# Reading a minibinder interface through its side-chain swaps

The target is a WecB/TagA/CpsF family glycosyl transferase from Caldicellulosiruptor.

Target sequence: MRTYYINGMKIHAISKTELLEMISGWAEQNEGKVICFANVHMNVESYLNSEFQRCINEKADIVCPDGMPLVWFLKKQGEKRQQRIYGPDMMLDICSKAAAKNLKIGLYGGEEEVLNILQHKLRQLFPKITIAYTFSPPFRELTEEEEEKIIADINKAGVQILFVSLGCPKQEKWMFRNKEKIKAVMCGVGAAFLFHSGKVLQAPRLIQIMGLEWLFRLLMEPRRLFKRYFKTNTIFVWLMLKDFIKKMVSDKMKVTTK

Starting minibinder sequence: SKELEAKFKKFLKTFEAEAFALYYEEERKWIERVKDTDSQEEKEEGMIEMLDALYDKMKPSFNRLLDEMFTPEEKLAFYEWVLKNN

The two are predicted to dock like this:
Amino acid sequence: MRTYYINGMKIHAISKTELLEMISGWAEQNEGKVICFANVHMNVESYLNSEFQRCINEKADIVCPDGMPLVWFLKKQGEKRQQRIYGPDMMLDICSKAAAKNLKIGLYGGEEEVLNILQHKLRQLFPKITIAYTFSPPFRELTEEEEEKIIADINKAGVQILFVSLGCPKQEKWMFRNKEKIKAVMCGVGAAFLFHSGKVLQAPRLIQIMGLEWLFRLLMEPRRLFKRYFKTNTIFVWLMLKDFIKKMVSDKMKVTTK
Amino acid sequence: SKELEAKFKKFLKTFEAEAFALYYEEERKWIERVKDTDSQEEKEEGMIEMLDALYDKMKPSFNRLLDEMFTPEEKLAFYEWVLKNN
């Protein structure tokens, strides 16, 4: 496993097999570890917030390349074999391993209905899985007492792998804050609960035939999510341009000074 | 000088505008290529190809703009200015 930095944020070149072995090994020993699946949004958030970036660089044990632009960057740095480490797919691979090794999992986040559907689907896919803990937190900030109870309940249940679905950056901040108290491998999986529950909307068939699915998805997304997408991609491209300009100028200086 | 530095900043602004136009064109091409597929592999391979194409197209755009805006002496001054300020 090799460490690189993209816009000052730590990221690891790692295979799916190596990641799964490390998670399994830590989970067997009840080690408190933090696994992040980084995309462009997380990278830009870390660039814009130095405290968040410091926490990632100091407290995340593995930062996986989930975003294709991050995978592209690693390939440009010489990691030609780097594959995308897609959080939703890895969640299922981790669950499969946990079932085979009798490791206890927990699910934290998502809405109650989403969690109920997800539990059912995981038990169908992995009949031997042990789901020792689930909790759908209220849509508000928790008190210190509520959070301490959640931590105690997770540890009492013997959770060895905890999937956290609160959204970036909220889920990462929660995991970093609780790393020393929770004796489990914590995986920040973002929208994976929604994907596996089947709550992702599909465009009507007529709209798909007319080739307007992209417009349908744009119109159905919340305005805040659209603003985040546009701002995040623009900032990331601008940072890539700064790096490009420096590389072009450096190459020109080498030719000129020869 | 203030005039030369203003010329450097104008180059950067002009190049950034051209680079964003290239990005949006390549992004549009990628979206059109993958909008009708459910294959995750095709989407991911297309993204790599899009980013490589963007990177490759930015090189001639950068070089052309250098030749259009700067004398050889001004190019060298520009290179030194970029490295000093970054």

Every structure here is computed rather than measured, as is every gain, loss or lack of change in binding.

## Helix 1 and helix 3 of the binder

Trial 1 makes the swaps Y23A/E80P, and predicted binding is weaker than for the starting design. The ring of binder Y23, in helix 1, rests on target V237, whereas alanine keeps no steady contact. Binder position 80 only grazes target M253 with either residue, but proline can distort a helix, and nearby contacts do shift: binder L76, for example, trades target M253 for T256. Either swap could be responsible. The starting design remains the baseline, the best design so far, on which each new trial is built.

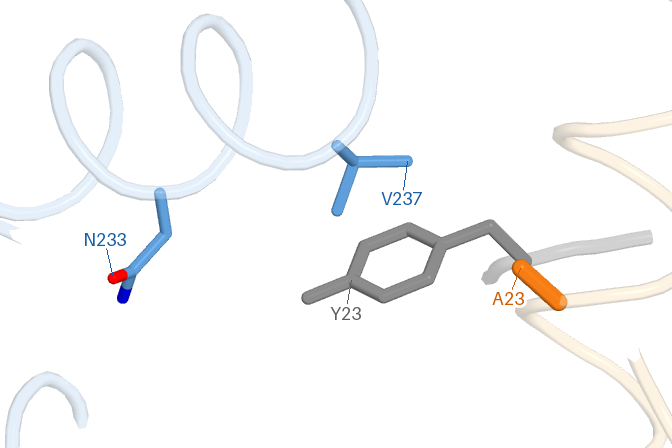
Y23A is shown near target N233 and V237, with the old side chain in gray, the new one in orange and target residues in blue. Dashes in these pictures mark polar contacts in a single prediction; the text counts only contacts that most of the models share.

## Helix 2 and the patch around target M68 and W72

In trial 2, Q40M/E49D/L51M, predicted affinity increases. Binder L51 lies against target W72, and the longer, more flexible methionine keeps that contact while reaching target P69 and M240. Binder M47 also picks up target P69. Meanwhile, binder position 40 only brushes target R84, and position 49 has no steady partner, before or after. Fuller hydrophobic packing at 51 is the likeliest explanation, though this trial cannot separate the swaps. All three enter the baseline.

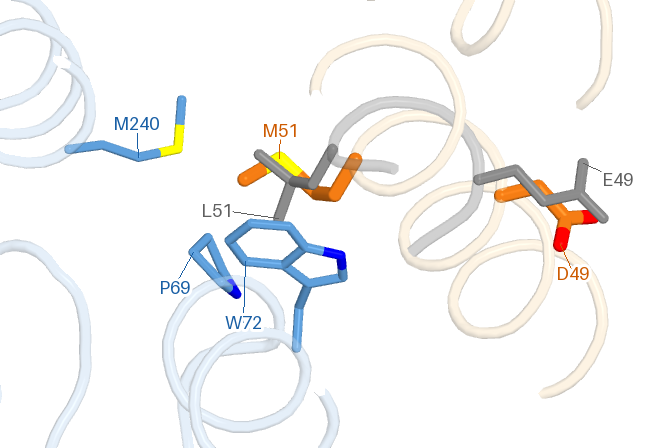
L51M and E49D are shown with target P69, W72 and M240.

Trial 3, I48V, is predicted to weaken binding. Binder I48 spans target M68, W72 and K75, while valine, one carbon smaller, retains only K75. Binder M47 also loses target P69. That extra carbon seems to help hold helix 2 against the nonpolar part of this patch, and the baseline keeps isoleucine.

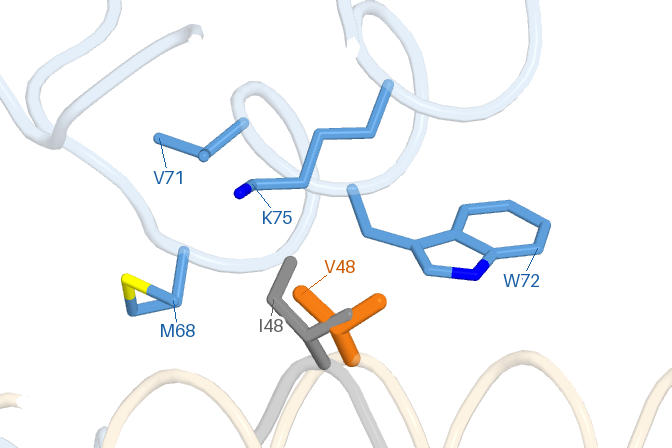
I48V is shown beside target M68, V71, W72 and K75.

With E44Y in trial 4, the modelled interaction gets much weaker. Binder E44 touches target M68 and forms a salt bridge with target R84. Tyrosine contacts both and hydrogen-bonds to the arginine, and binder K43 gains a contact with target M210. Yet tyrosine is neutral, so the charge pairing is gone. The new contacts apparently cannot replace it, and the bulky ring may add a cost of its own. E44 stays.

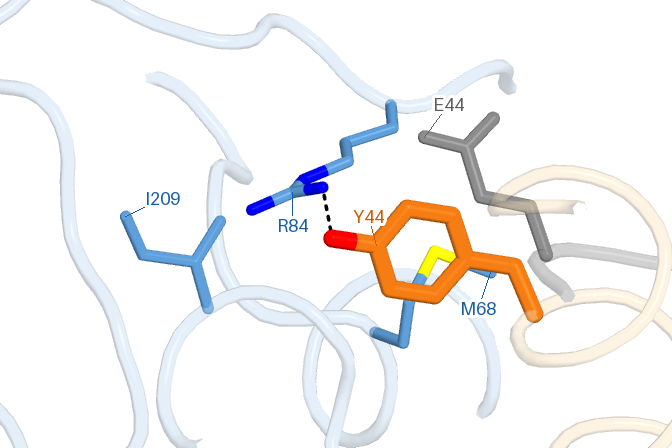
E44Y is shown with target M68, R84 and I209.

Trial 5 introduces M47Y, and predicted binding is stronger. Both side chains sit against target M68 and P69, so the identity of the partners does not explain the gain. Aromatic rings often pack well against proline and methionine, and the flat, stiffer tyrosine may cover the same surface better. Y47 is carried forward.

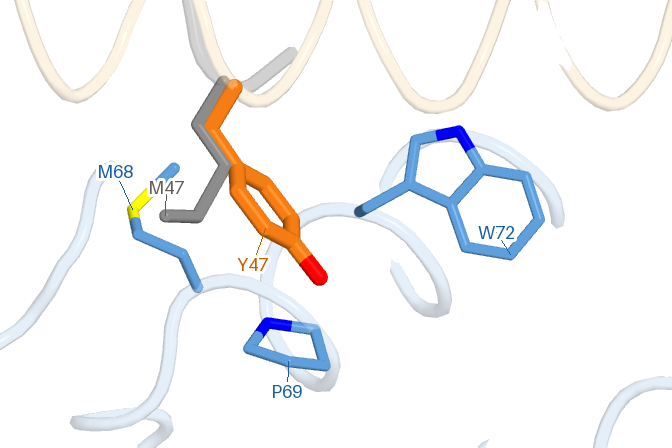
M47Y is shown next to target M68, P69 and W72.

## The middle of helix 2 and the target helices facing it

Trial 6, L54W/P60V, is predicted to strengthen binding. Binder L54 barely reaches target M240, whereas the larger tryptophan settles against target V237. Binder position 60 has no steady target contact either way, but replacing proline restores a backbone hydrogen-bond donor and may steady helix 2. Some contacts disappear: binder M51 leaves target M240, and binder F62 and L66 leave target K252. New packing, a more regular helix or both could outweigh these losses. The pair joins the baseline.

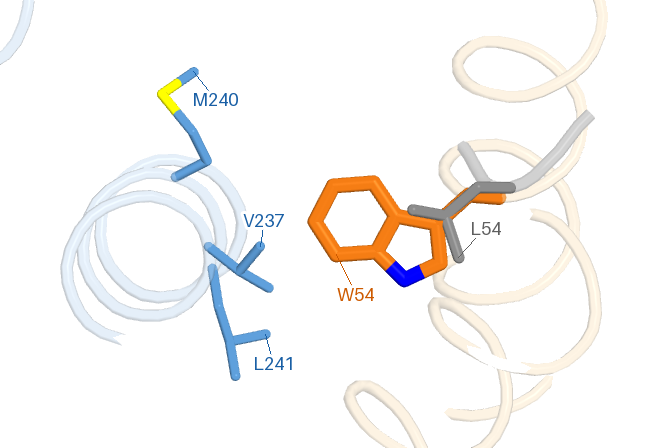
L54W is shown with target V237, M240 and L241.

Trial 7 combines D52E/F62V/Y79V, and predicted affinity decreases sharply. In the baseline, binder D52 hydrogen-bonds to target W72 and forms a salt bridge with target K76. Binder F62 nestles among target F244, I245 and M248, and binder Y79, in helix 3, covers target V249, K252 and M253. The variant cannot be placed reliably on the target, so its contacts are unknown. Removing two aromatic rings while lengthening the acid plausibly disturbs several anchors at once, but no single swap can be blamed. None is kept.

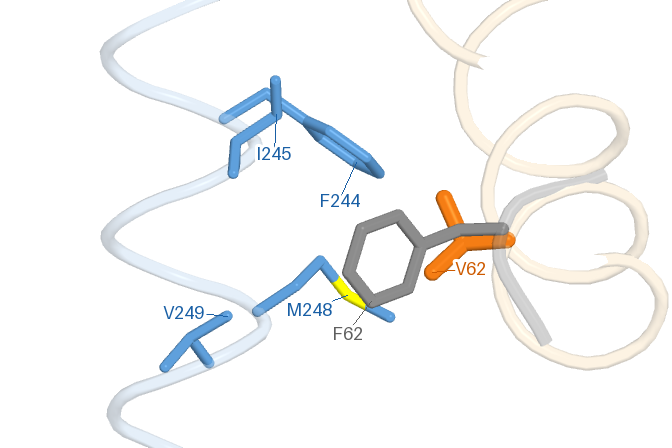
F62V is shown near target F244, I245, M248 and V249, with the variant laid onto the baseline's pose.

Trial 8 makes the single swap D52S, and predicted binding is weaker. Serine only skims target W72, losing the hydrogen bond to it as well as the salt bridge to target K76. A small polar group appears to be a poor substitute for a carboxylate that can serve both partners. The baseline retains D52.

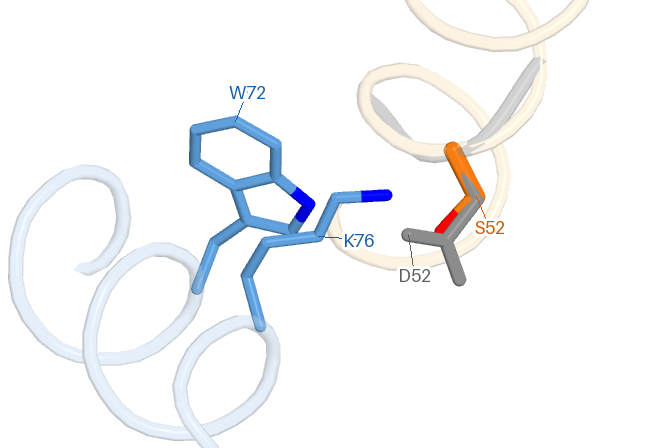
D52S is shown beside target W72 and K76.

The modelled interaction gets weaker with M51V in trial 9. Both residues touch target W72, so the contacts alone offer no explanation. Valine is shorter and branches close to the backbone, which may leave space unfilled and suit the helix less well. M51 stays.

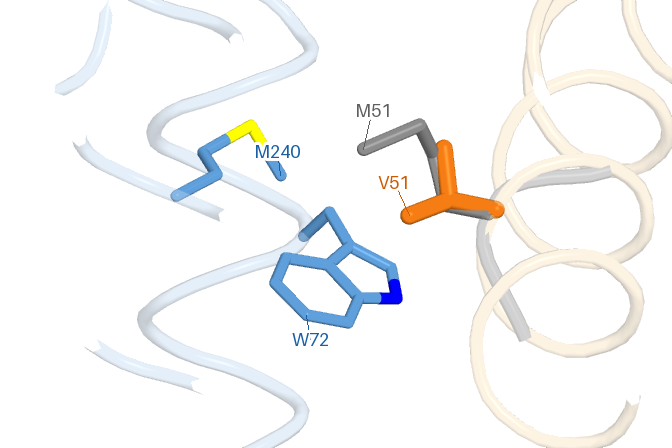
M51V is shown with target W72 and M240.

## Along helix 2, between target I209 and M248

Trial 10, K43A, leaves predicted affinity about the same. Binder K43 leans on target I209, which alanine hardly reaches. This suggests that neither the contact nor the lysine's charge contributes much overall: a residue can sit at an interface without being an anchor. With no clear gain, the baseline keeps K43.

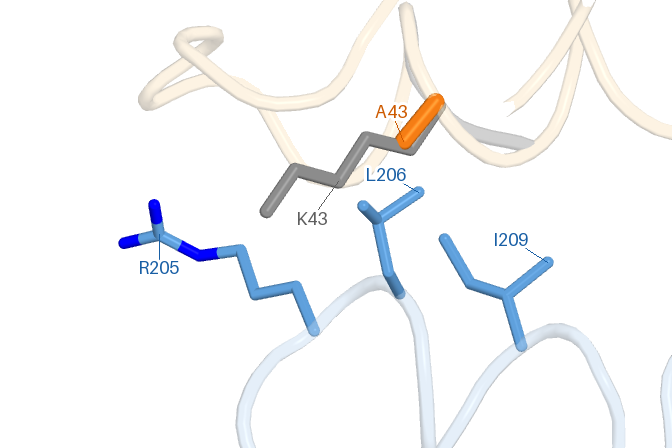
K43A is shown near target R205, L206 and I209.

In trial 11, K59F, predicted binding is far weaker. Binder K59 lies along target F244 and M248, presumably using the hydrocarbon part of its side chain. Phenylalanine might seem a natural match for these nonpolar neighbours, but the variant has no dependable bound arrangement from which to read contacts. Perhaps a rigid ring cannot fit where a slender lysine can bend and turn its charge toward water. K59 is retained.

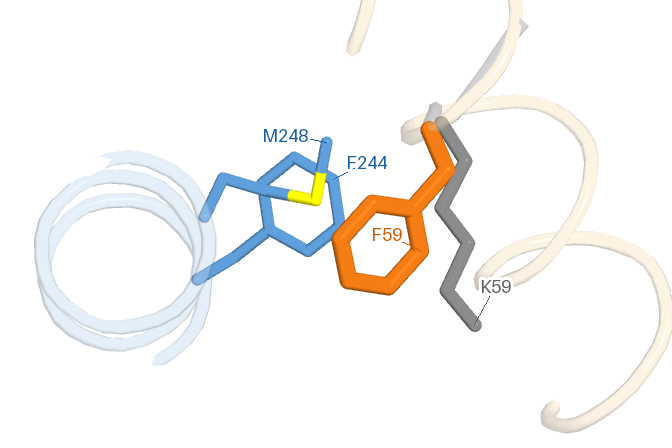
K59F is shown with target F244 and M248, the variant being superimposed on the baseline's pose.

Trial 12 pairs M40Q/I48V, and the modelled interaction is essentially unchanged. In this baseline, binder M40 contacts target R205 and I209, and glutamine keeps only I209. Valine at binder position 48 again gives up target M68 and W72, yet the penalty seen in trial 3 does not appear. Glutamine may compensate, or the swaps adopted since then may make I48 less important; the contacts do not settle which. Neither swap is adopted.

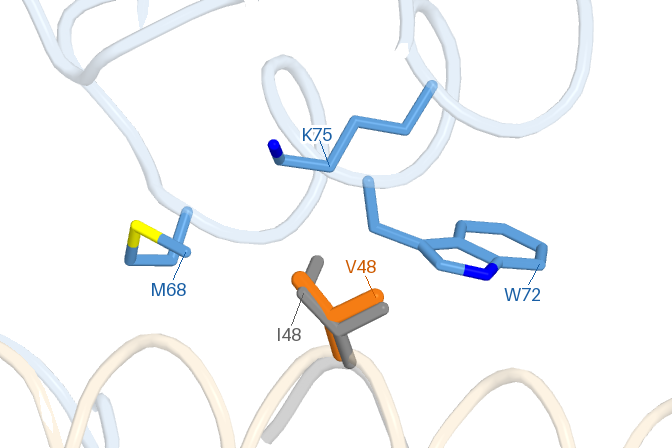
I48V is shown against target M68, W72 and K75.

## Helix 3 against target V249 and M253

Y79I, in trial 13, makes little difference to predicted binding. Isoleucine meets the same target residues as tyrosine: V249, K252 and M253. Nearby, binder F62 and L66 regain target K252, while binder L76 loses target M253. A sizeable aliphatic side chain therefore seems adequate here, although this does not tell us whether the smaller valine of trial 7 would be. Y79 stays in the baseline.

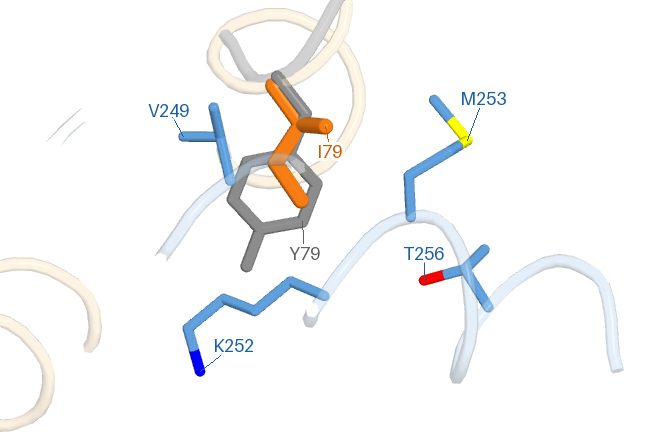
Y79I is shown with target V249, K252, M253 and T256.

## Helix 2 beside target W72

Trial 14 makes the swap M51L, and predicted affinity decreases. Both side chains contact target W72, so the difference is not evident from their partners. Reaching target M240 cannot be the whole benefit of methionine, because the baseline already lacks that contact. Since leucine and valine both fall short, a flexible, unbranched chain may simply fit best. This reversal isolates one swap from trial 2 and supports its value, at least in the present background. M51 is kept.

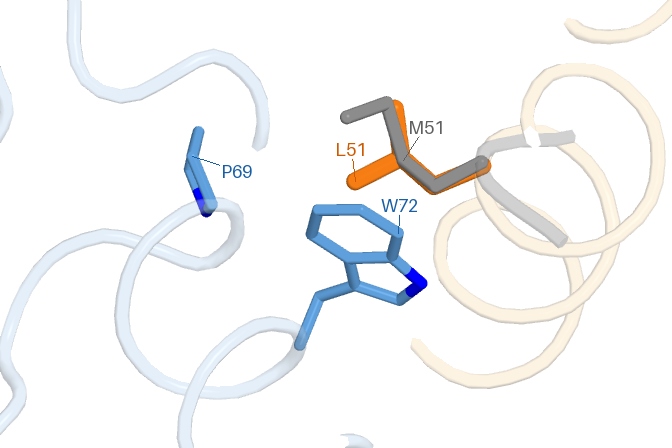
M51L is shown beside target P69 and W72.

## The whole interface

The best design carries Q40M/M47Y/E49D/L51M/L54W/P60V, and its predicted binding is much stronger than that of the starting design.

Final sequence: SKELEAKFKKFLKTFEAEAFALYYEEERKWIERVKDTDSMEEKEEGYIDMMDAWYDKMKVSFNRLLDEMFTPEEKLAFYEWVLKNN

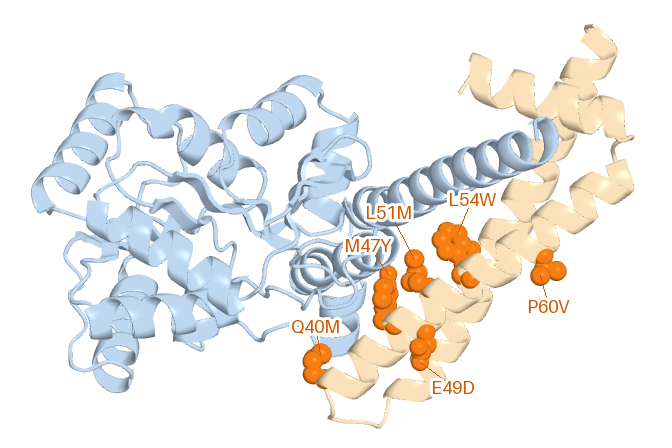
The whole final complex is shown with the target in pale blue, the binder in pale orange and the side chains that differ from the start as orange spheres.

The predictions favor a broad hydrophobic face with well-placed acids. Against target M68, P69 and W72, they prefer tyrosine at binder position 47 and methionine at 51. Isoleucine is the safer choice at 48, though its advantage depends on context. Binder E44 and D52 supply the negative charges that pair with target R84 and K76, and D52 also hydrogen-bonds to target W72.

Along the target helix running through V237, F244 and M253, the favored design presents large side chains, including binder Y23, W54 and F62, together with the flexible K59. The evidence for those three rings, and for valine over proline at 60, comes only from combined swaps. Binder F15, F20 and Y55 also line this surface but are untested. Binder position 79 accepts tyrosine or isoleucine, position 43 tolerates alanine, and M40 and D49 have no demonstrated benefit of their own.

In the binder, the predictions argue against replacing the acids at 44 and 52 with neutral residues, putting leucine or valine at 51, or placing phenylalanine at 59. More tentatively, they disfavor trimming interface rings to small side chains and introducing proline into a helix.